# A helical minibinder against TonB

The target is TonB from Piscirickettsiaceae, possibly a single domain of the protein: MAEQINAEALYINKLAHYLATLAQNHYPKRAKRRHQQGEVTLQFTLHPDGYISNLSIVKPAHFESLNEATLNIIRHTMAYQYTPFPKEMRQKPKTIQVPIEYILR

The starting design is a minibinder of 75 residues: MTEKEFSKIANEVVKEYEAELKKKGKKISSSQDLFNVGDRIVERAERLGYKRSSVLKHLPKFMKKMDKKLDELDD

Computed backbone of the complex, before any changes:
């Protein structure tokens, strides 16, 4: 069955959700007060042990504070680490792009 | 990996990165620079035979020190 493909999709979806939560929690206060919104698209490599490498911004937000906050999530808050790949997932490094949205509702 | 072994590698990487930027008239000034430094530290340590898990035990503390220095320059 397609359980390995499902495991990868679930892992990546959980990571994207976690990043979205961290972005809202670390929304720069000045940007929030000034109603500055946007989207930062990151590219990075996930490793089977959870290590994150080769981070870059492939599509920056208009407001630089959002770009810096997003980089700080990976570098500082996550400290280059997420959870290891589950056993059902292919145990090979994978490069992904993740859009991270800063929005006020 | 000991704290001394890590610090030797980390300081060498920072010096080299700073020298590369200085040739372009630049300084370490951004979170991207700090991420790049962290990447290089891990890569060098692995090339020297240290396990990534051992390197990552030391890296966050070192990067927090660099964060503090960067924040102080913004004032």

The site spans a target helix carrying Leu71, Ile74, Arg75 and His76, a stretch of strand and loop from His47 to Ile57, and a loop running from Ala79 to Gln81. The binder meets it with its second and third helices. Every structure here is predicted and every binding outcome is inferred from those predictions, with nothing measured.

Each variant is built on, and compared with, the best design so far, called the template. At first this is the starting design.

## Around target Tyr51 and the neighbouring backbone

V42A shortens binder Val42, a second-helix residue that packs against target Tyr51. Following this change, the complex is predicted to be less stable. The variant has no reliable binding pose, so its contacts cannot be read. Alanine's single methyl probably cannot cover the aromatic ring as branched valine does.

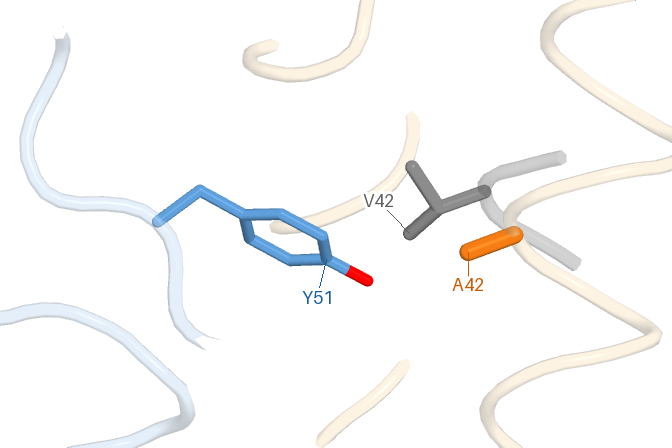
V42A beside target Tyr51, with the old side chain in gray, the new one in orange and target residues in blue. In every panel, a dashed line is a polar contact in that particular model; the text counts only contacts that most of the models share.

R52H/D67Q changes both charged contacts of the third helix. Binder Arg52 forms a salt bridge with target Asp49 and lies against Tyr51, while binder Asp67 pairs with target Arg75. By the model's reckoning, this variant is a weaker binder than the template. It settles into no dependable pose. Both new side chains are largely neutral, but the loss cannot be assigned to either change or to charge alone.

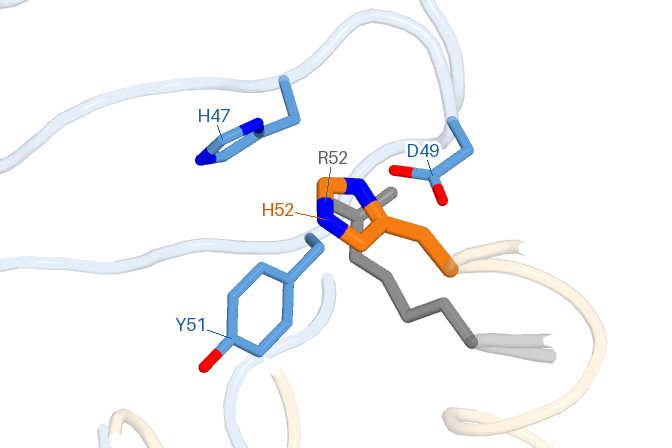
R52H with target His47, Asp49 and Tyr51.

D39F puts an aromatic ring in place of binder Asp39, which reaches from the second helix to hydrogen-bond with the backbone of target Asn54. The predicted call is weakened binding relative to the template. No convincing complex emerges. Phenylalanine cannot accept that hydrogen bond, and its bulk may fit poorly against exposed polar backbone.

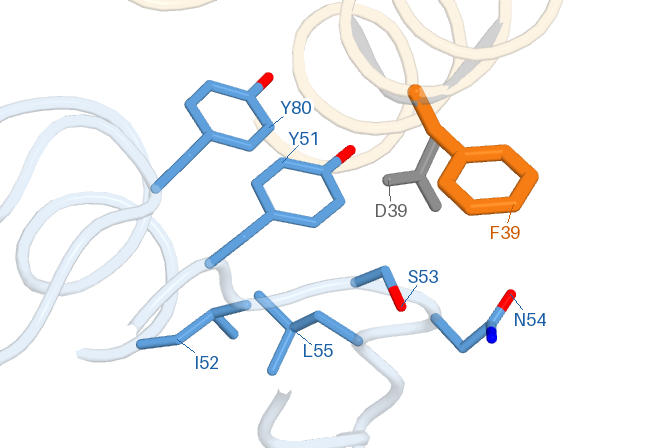
D39F laid onto the earlier design's pose, with target Tyr51, Ile52, Ser53, Asn54, Leu55 and Tyr80.

Q32W replaces another second-helix backbone contact, the hydrogen bond from binder Gln32 to target Leu55. The change is expected to render the binder less potent at binding the target. The variant's placement is uncertain. A glutamine amide can both donate and accept at the edge of a strand, whereas the rigid tryptophan ring only donates and is probably harder to position.

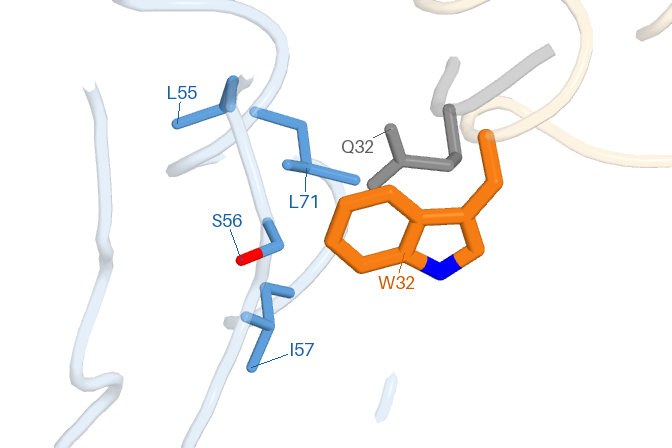
Q32W with target Leu55, Ser56, Ile57 and Leu71.

L56N alters binder Leu56, which sits on the third helix against target Tyr51 and Gln81. With asparagine here, the modelled complex is less stable. It has no well-defined arrangement. The two side chains are similar in size, which suggests that the nonpolar surface of leucine is what suits the tyrosine ring.

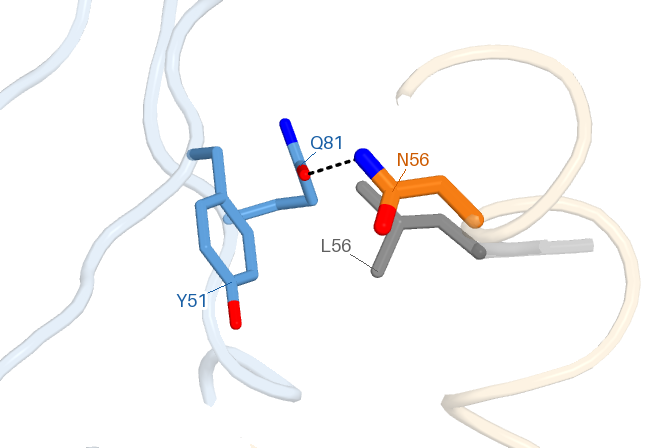
L56N with target Tyr51 and Gln81.

## The central patch and its polar rim

F35M changes binder Phe35, in the middle of the interface, where its ring contacts target Ser53, Leu55, Ile74, Arg75 and Tyr80. The model rates this variant a weaker binder than the template. No trustworthy pose is found. Methionine is still hydrophobic, but a thin, flexible chain probably fills this space less well than a flat ring.

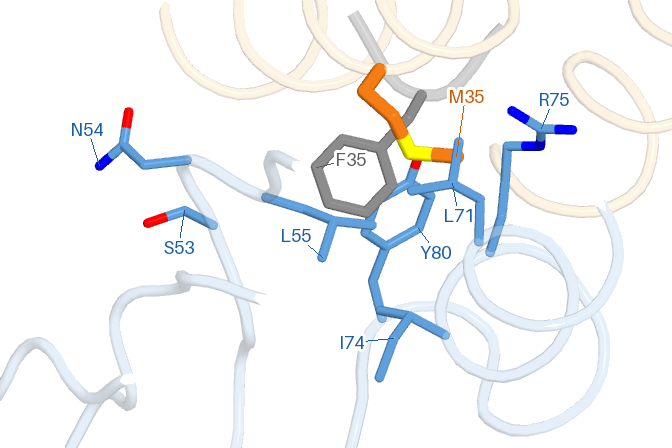
F35M among target Ser53, Asn54, Leu55, Leu71, Ile74, Arg75 and Tyr80.

D67R reverses the charge of binder Asp67, the salt-bridge partner of target Arg75. Relative to the template, binding is predicted to weaken. The model cannot place the variant with confidence. A long, positive side chain facing another arginine is likely to be repelled and may also crowd it.

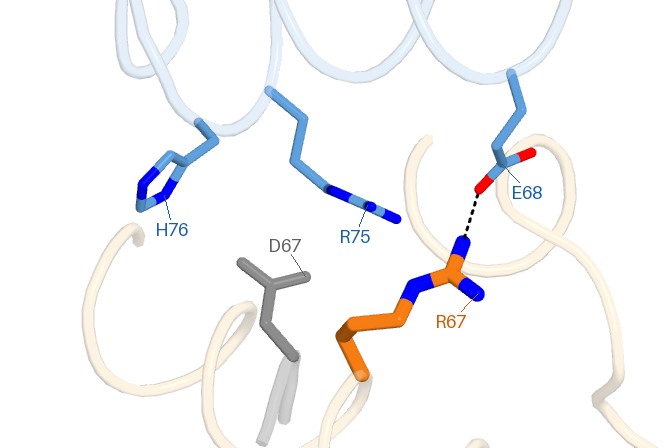
D67R with target Glu68, Arg75 and His76.

D39R swaps binder Asp39, with its hydrogen bond to the target Asn54 backbone, for arginine. In the prediction, this makes the binder less potent. The binding geometry is left unresolved. Arginine is polar but, like phenylalanine, is larger than aspartate and cannot accept the bond, so polarity alone seems insufficient.

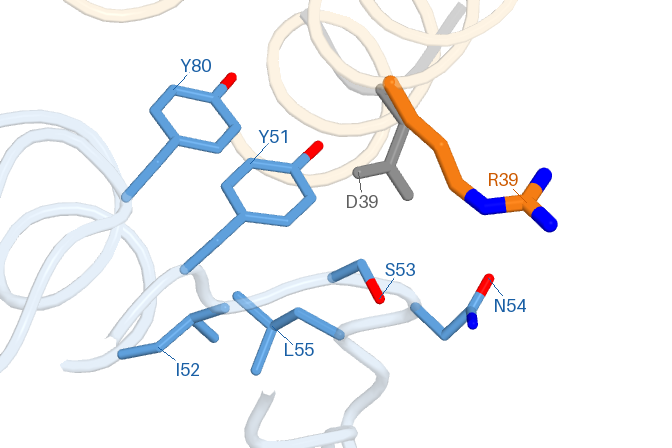
D39R laid onto the earlier design's pose, with target Tyr51, Ile52, Ser53, Asn54, Leu55 and Tyr80.

## Along target Asp49, Tyr51 and Tyr80

R52N puts a short amide at binder Arg52, which contacts target Asp49 and Tyr51. Following the change, the computed complex is less stable. No firm pose is available to inspect. Asparagine lacks both the charge and the reach of arginine, and this variant does not distinguish between them.

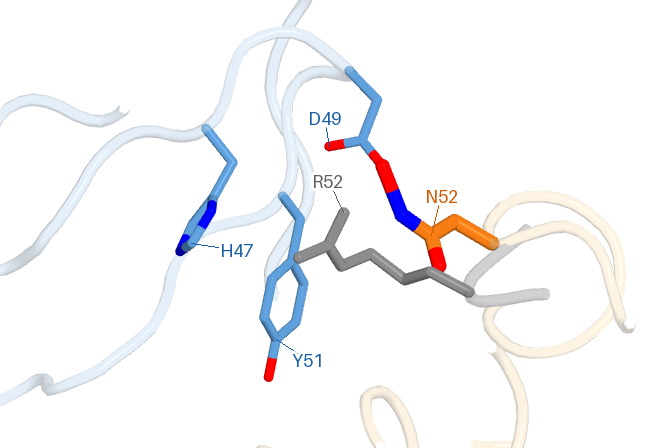
R52N with target His47, Asp49 and Tyr51.

L56W enlarges binder Leu56 where it meets target Tyr51 and Gln81. By the model's estimate, the variant binds more weakly than the template. Its docking is unreliable. Together with L56N, this suggests that the position needs both nonpolar character and moderate size, since tryptophan may hold the helix away from the target.

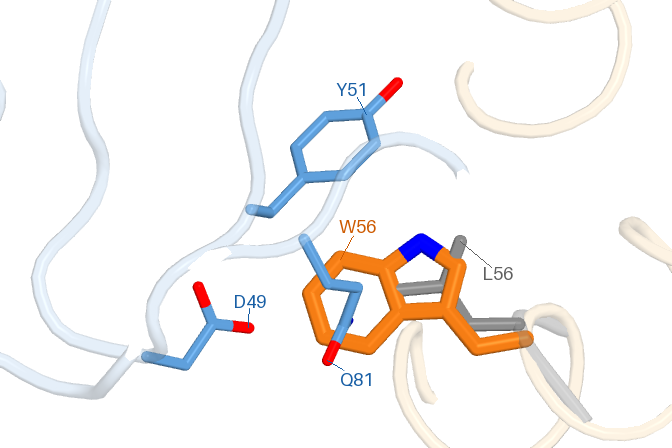
L56W laid onto the earlier design's pose, with target Asp49, Tyr51 and Gln81.

R52Q replaces binder Arg52, the partner of target Asp49 and Tyr51, with a longer amide. The predicted call is essentially unchanged binding, and the template stays as it is. Gln52 gives up both contacts and rests against target His47. Elsewhere, binder Phe35 trades target Ser53 for Leu71, binder Leu59 trades Tyr80 for Tyr51, binder Leu56 leaves Gln81, and binder Asp67 gains packing against Arg75. The Asp49 salt bridge thus appears dispensable when the interface can rearrange, and glutamine may be just long enough to find another partner.

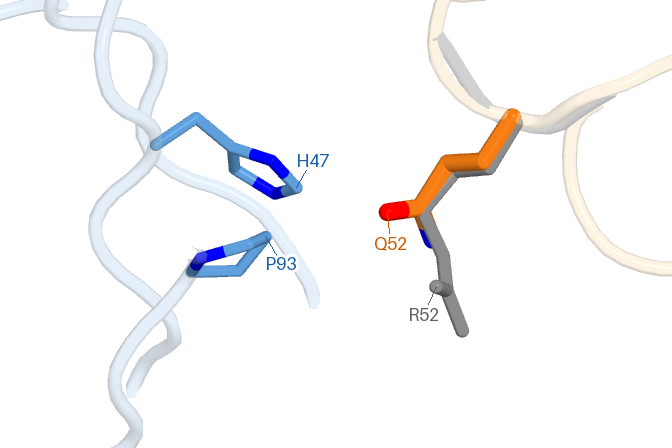
R52Q with target His47 and Pro93, the old binder laid onto the new pose.

R52S cuts binder Arg52, beside target Asp49 and Tyr51, down to a small hydroxyl side chain. This is predicted to leave the binder less potent. The model offers no credible pose. Serine fits the pattern of asparagine, and the substitutions at this position suggest that reach matters more than charge.

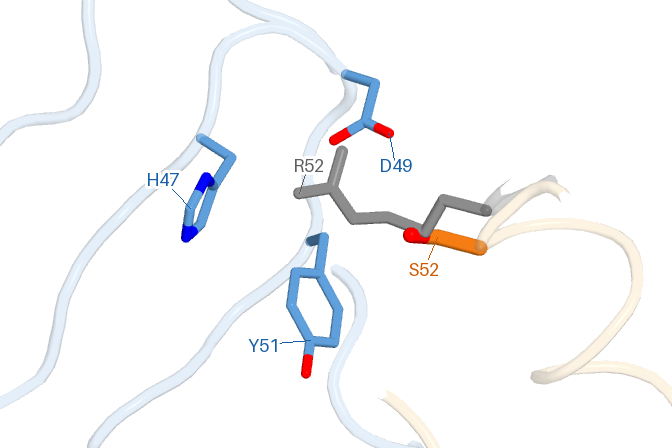
R52S with target His47, Asp49 and Tyr51.

L59Y changes binder Leu59, a third-helix residue lying against target Tyr80. After the change, the complex is expected to be less stable. The partners have no clear relative orientation. Aromatic rings can pair well, but a longer side chain ending in a hydroxyl may not fit the space that leucine occupies.

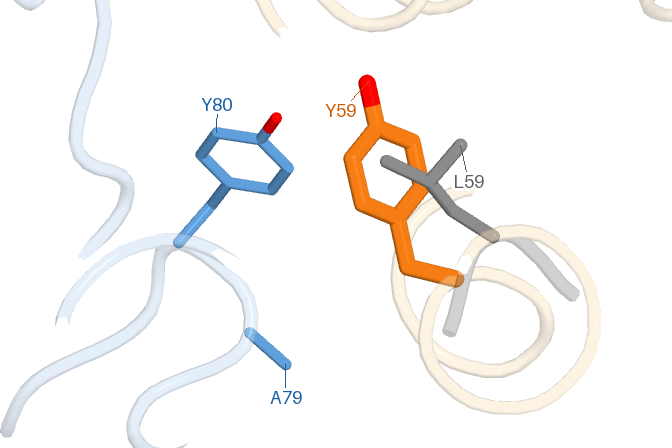
L59Y with target Ala79 and Tyr80.

Q32A/L56K changes both helices, at binder Gln32, bonded to the target Leu55 backbone, and binder Leu56, packed against target Tyr51 and Gln81. The model judges this variant a weaker binder than the template. Its pose is too uncertain to interpret. Alanine has no side-chain hydrogen bond to offer and lysine brings charge to a nonpolar contact, so either or both could be responsible.

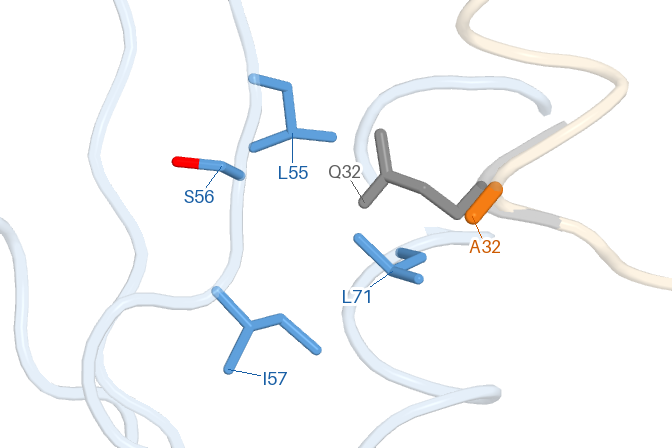
Q32A laid onto the earlier design's pose, with target Leu55, Ser56, Ile57 and Leu71.

## Target Arg75, His76 and the face of the second helix

K64T shortens binder Lys64, a third-helix residue that only grazes target His76. The predicted call is improved binding, and this variant becomes the template. Thr64 is just as marginal a contact with His76, and binder Ser31 loses its hydrogen bond to target Arg75. The contacts do not explain the gain, though removing a positive charge near Arg75 and His76 may help.

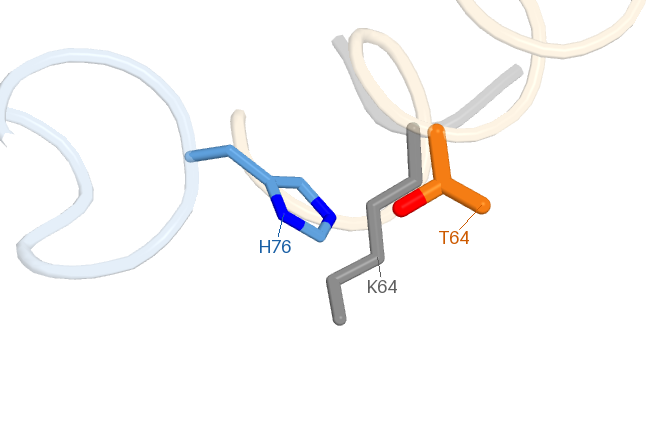
K64T beside target His76.

D67N, made on the K64T template, neutralises binder Asp67, the salt-bridge partner of target Arg75, while keeping its size. The change is predicted to render the binder more potent, and it is carried forward. Asn67 hydrogen-bonds to both the side chain and the backbone of Arg75 and packs against target His76. Binder Ser31 regains its bond to Arg75 but loses those to target Glu68. Binder Gln32 now touches target Ser56, binder Phe35 reaches Leu71, and binder Leu34 loses its packing against Arg75.

The likely advantage is that an amide can donate as well as accept, letting it engage a backbone carbonyl that aspartate cannot. The longer glutamine was tried only alongside R52H, so its own effect is unknown.

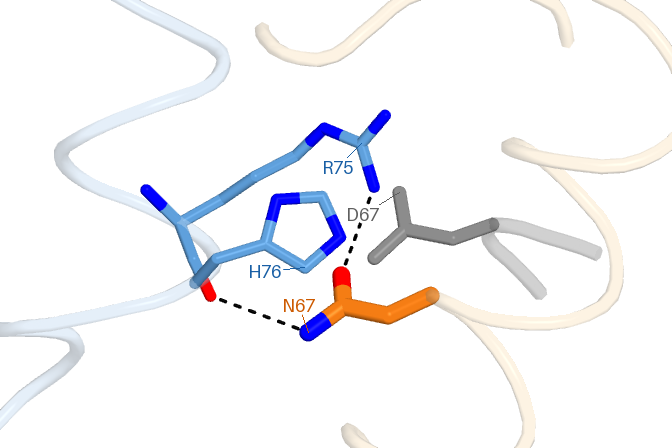
D67N with target Arg75 and His76.

G38A/P60K is made on the K64T/D67N template. Binder Gly38, in the second helix, lies just at the edge of contact with target Tyr51 and Tyr80. Binder Pro60, in the third helix, touched target Ala79 in the starting design but has no consistent contact in this template. Following the two changes, the predicted complex is more stable, and both are kept.

Ala38 packs against Tyr80, while Lys60 has no lasting target contact. Binder Leu34 recovers its packing against target Arg75 and loses a backbone hydrogen bond to Tyr80, and binder Asn67 adds a bond from its own backbone to Arg75. The new methyl may fill a small gap. Replacing glycine and proline also generally steadies helices, so neither change can take the credit alone.

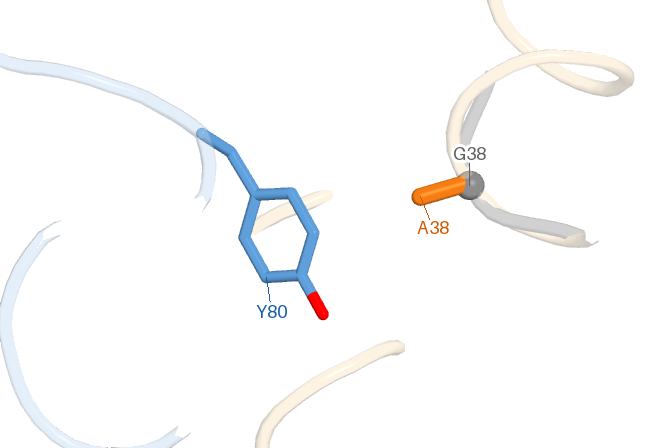
G38A beside target Tyr80.

D39K, made on the template that now includes G38A/P60K, puts lysine at binder Asp39, still hydrogen-bonded to the target Asn54 backbone. By the model's reckoning, this variant is a far weaker binder, and the change is not kept. No reliable pose remains. Like phenylalanine and arginine, lysine is larger and cannot accept the bond, which points to a need for a short acceptor here.

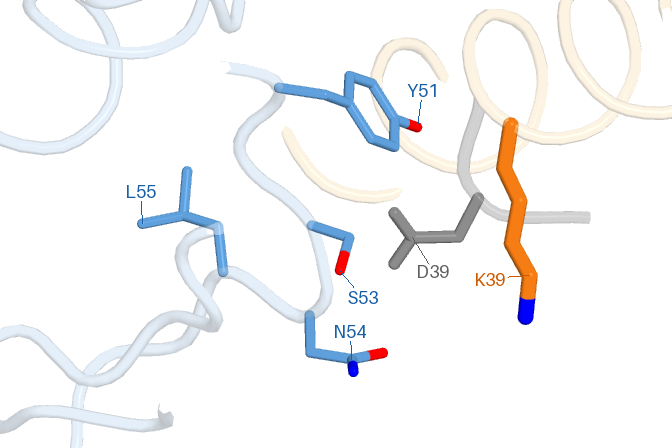
D39K with target Tyr51, Ser53, Asn54 and Leu55.

## The whole interface

The best design carries G38A/P60K/K64T/D67N: MTEKEFSKIANEVVKEYEAELKKKGKKISSSQDLFNVADRIVERAERLGYKRSSVLKHLKKFMTKMNKKLDELDD

It is predicted to bind far better than the starting design, with a confidently modelled interface. Besides the contacts already described, binder Met63 lies against target Tyr80 and binder Leu70 against Arg75. Binder Asp71 forms a salt bridge with Arg75 and a hydrogen bond with His76, so Arg75 has an acidic partner even with position 67 neutral.

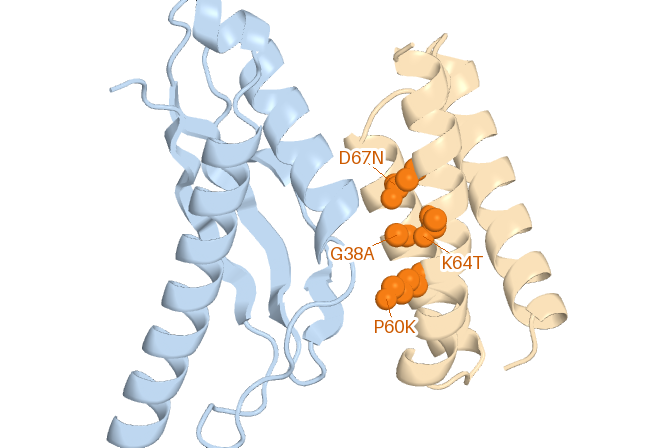
The final complex, with the target in pale blue, the binder in pale orange and the side chains that differ from the start as orange spheres.

## What this target wants from a binder

The predictions favor an aromatic ring at binder position 35, set among target Leu55, Leu71, Ile74, Arg75, Ala79 and Tyr80. Around it they favor closely fitted aliphatic side chains, with binder Val42 and Leu56 on target Tyr51 and binder Leu59 on Tyr80. Ala38 and Lys60 in place of glycine and proline are favored as a pair.

At the rim, they favor hydrogen bonds to the target backbone, from binder Gln32 to Leu55, Asp39 to Asn54 and Asn67 to Arg75. Binder position 52 appears to need a long polar side chain, with arginine and glutamine about equal. Threonine is preferred to lysine at position 64, for reasons that remain unclear.

The predictions disfavor methionine at binder position 35, alanine at 42, short side chains at 52, a polar amide at 56, and larger aromatic rings at 32, 56 or 59. They also argue against arginine at 67, facing target Arg75, and against any bulky or positively charged replacement for binder Asp39.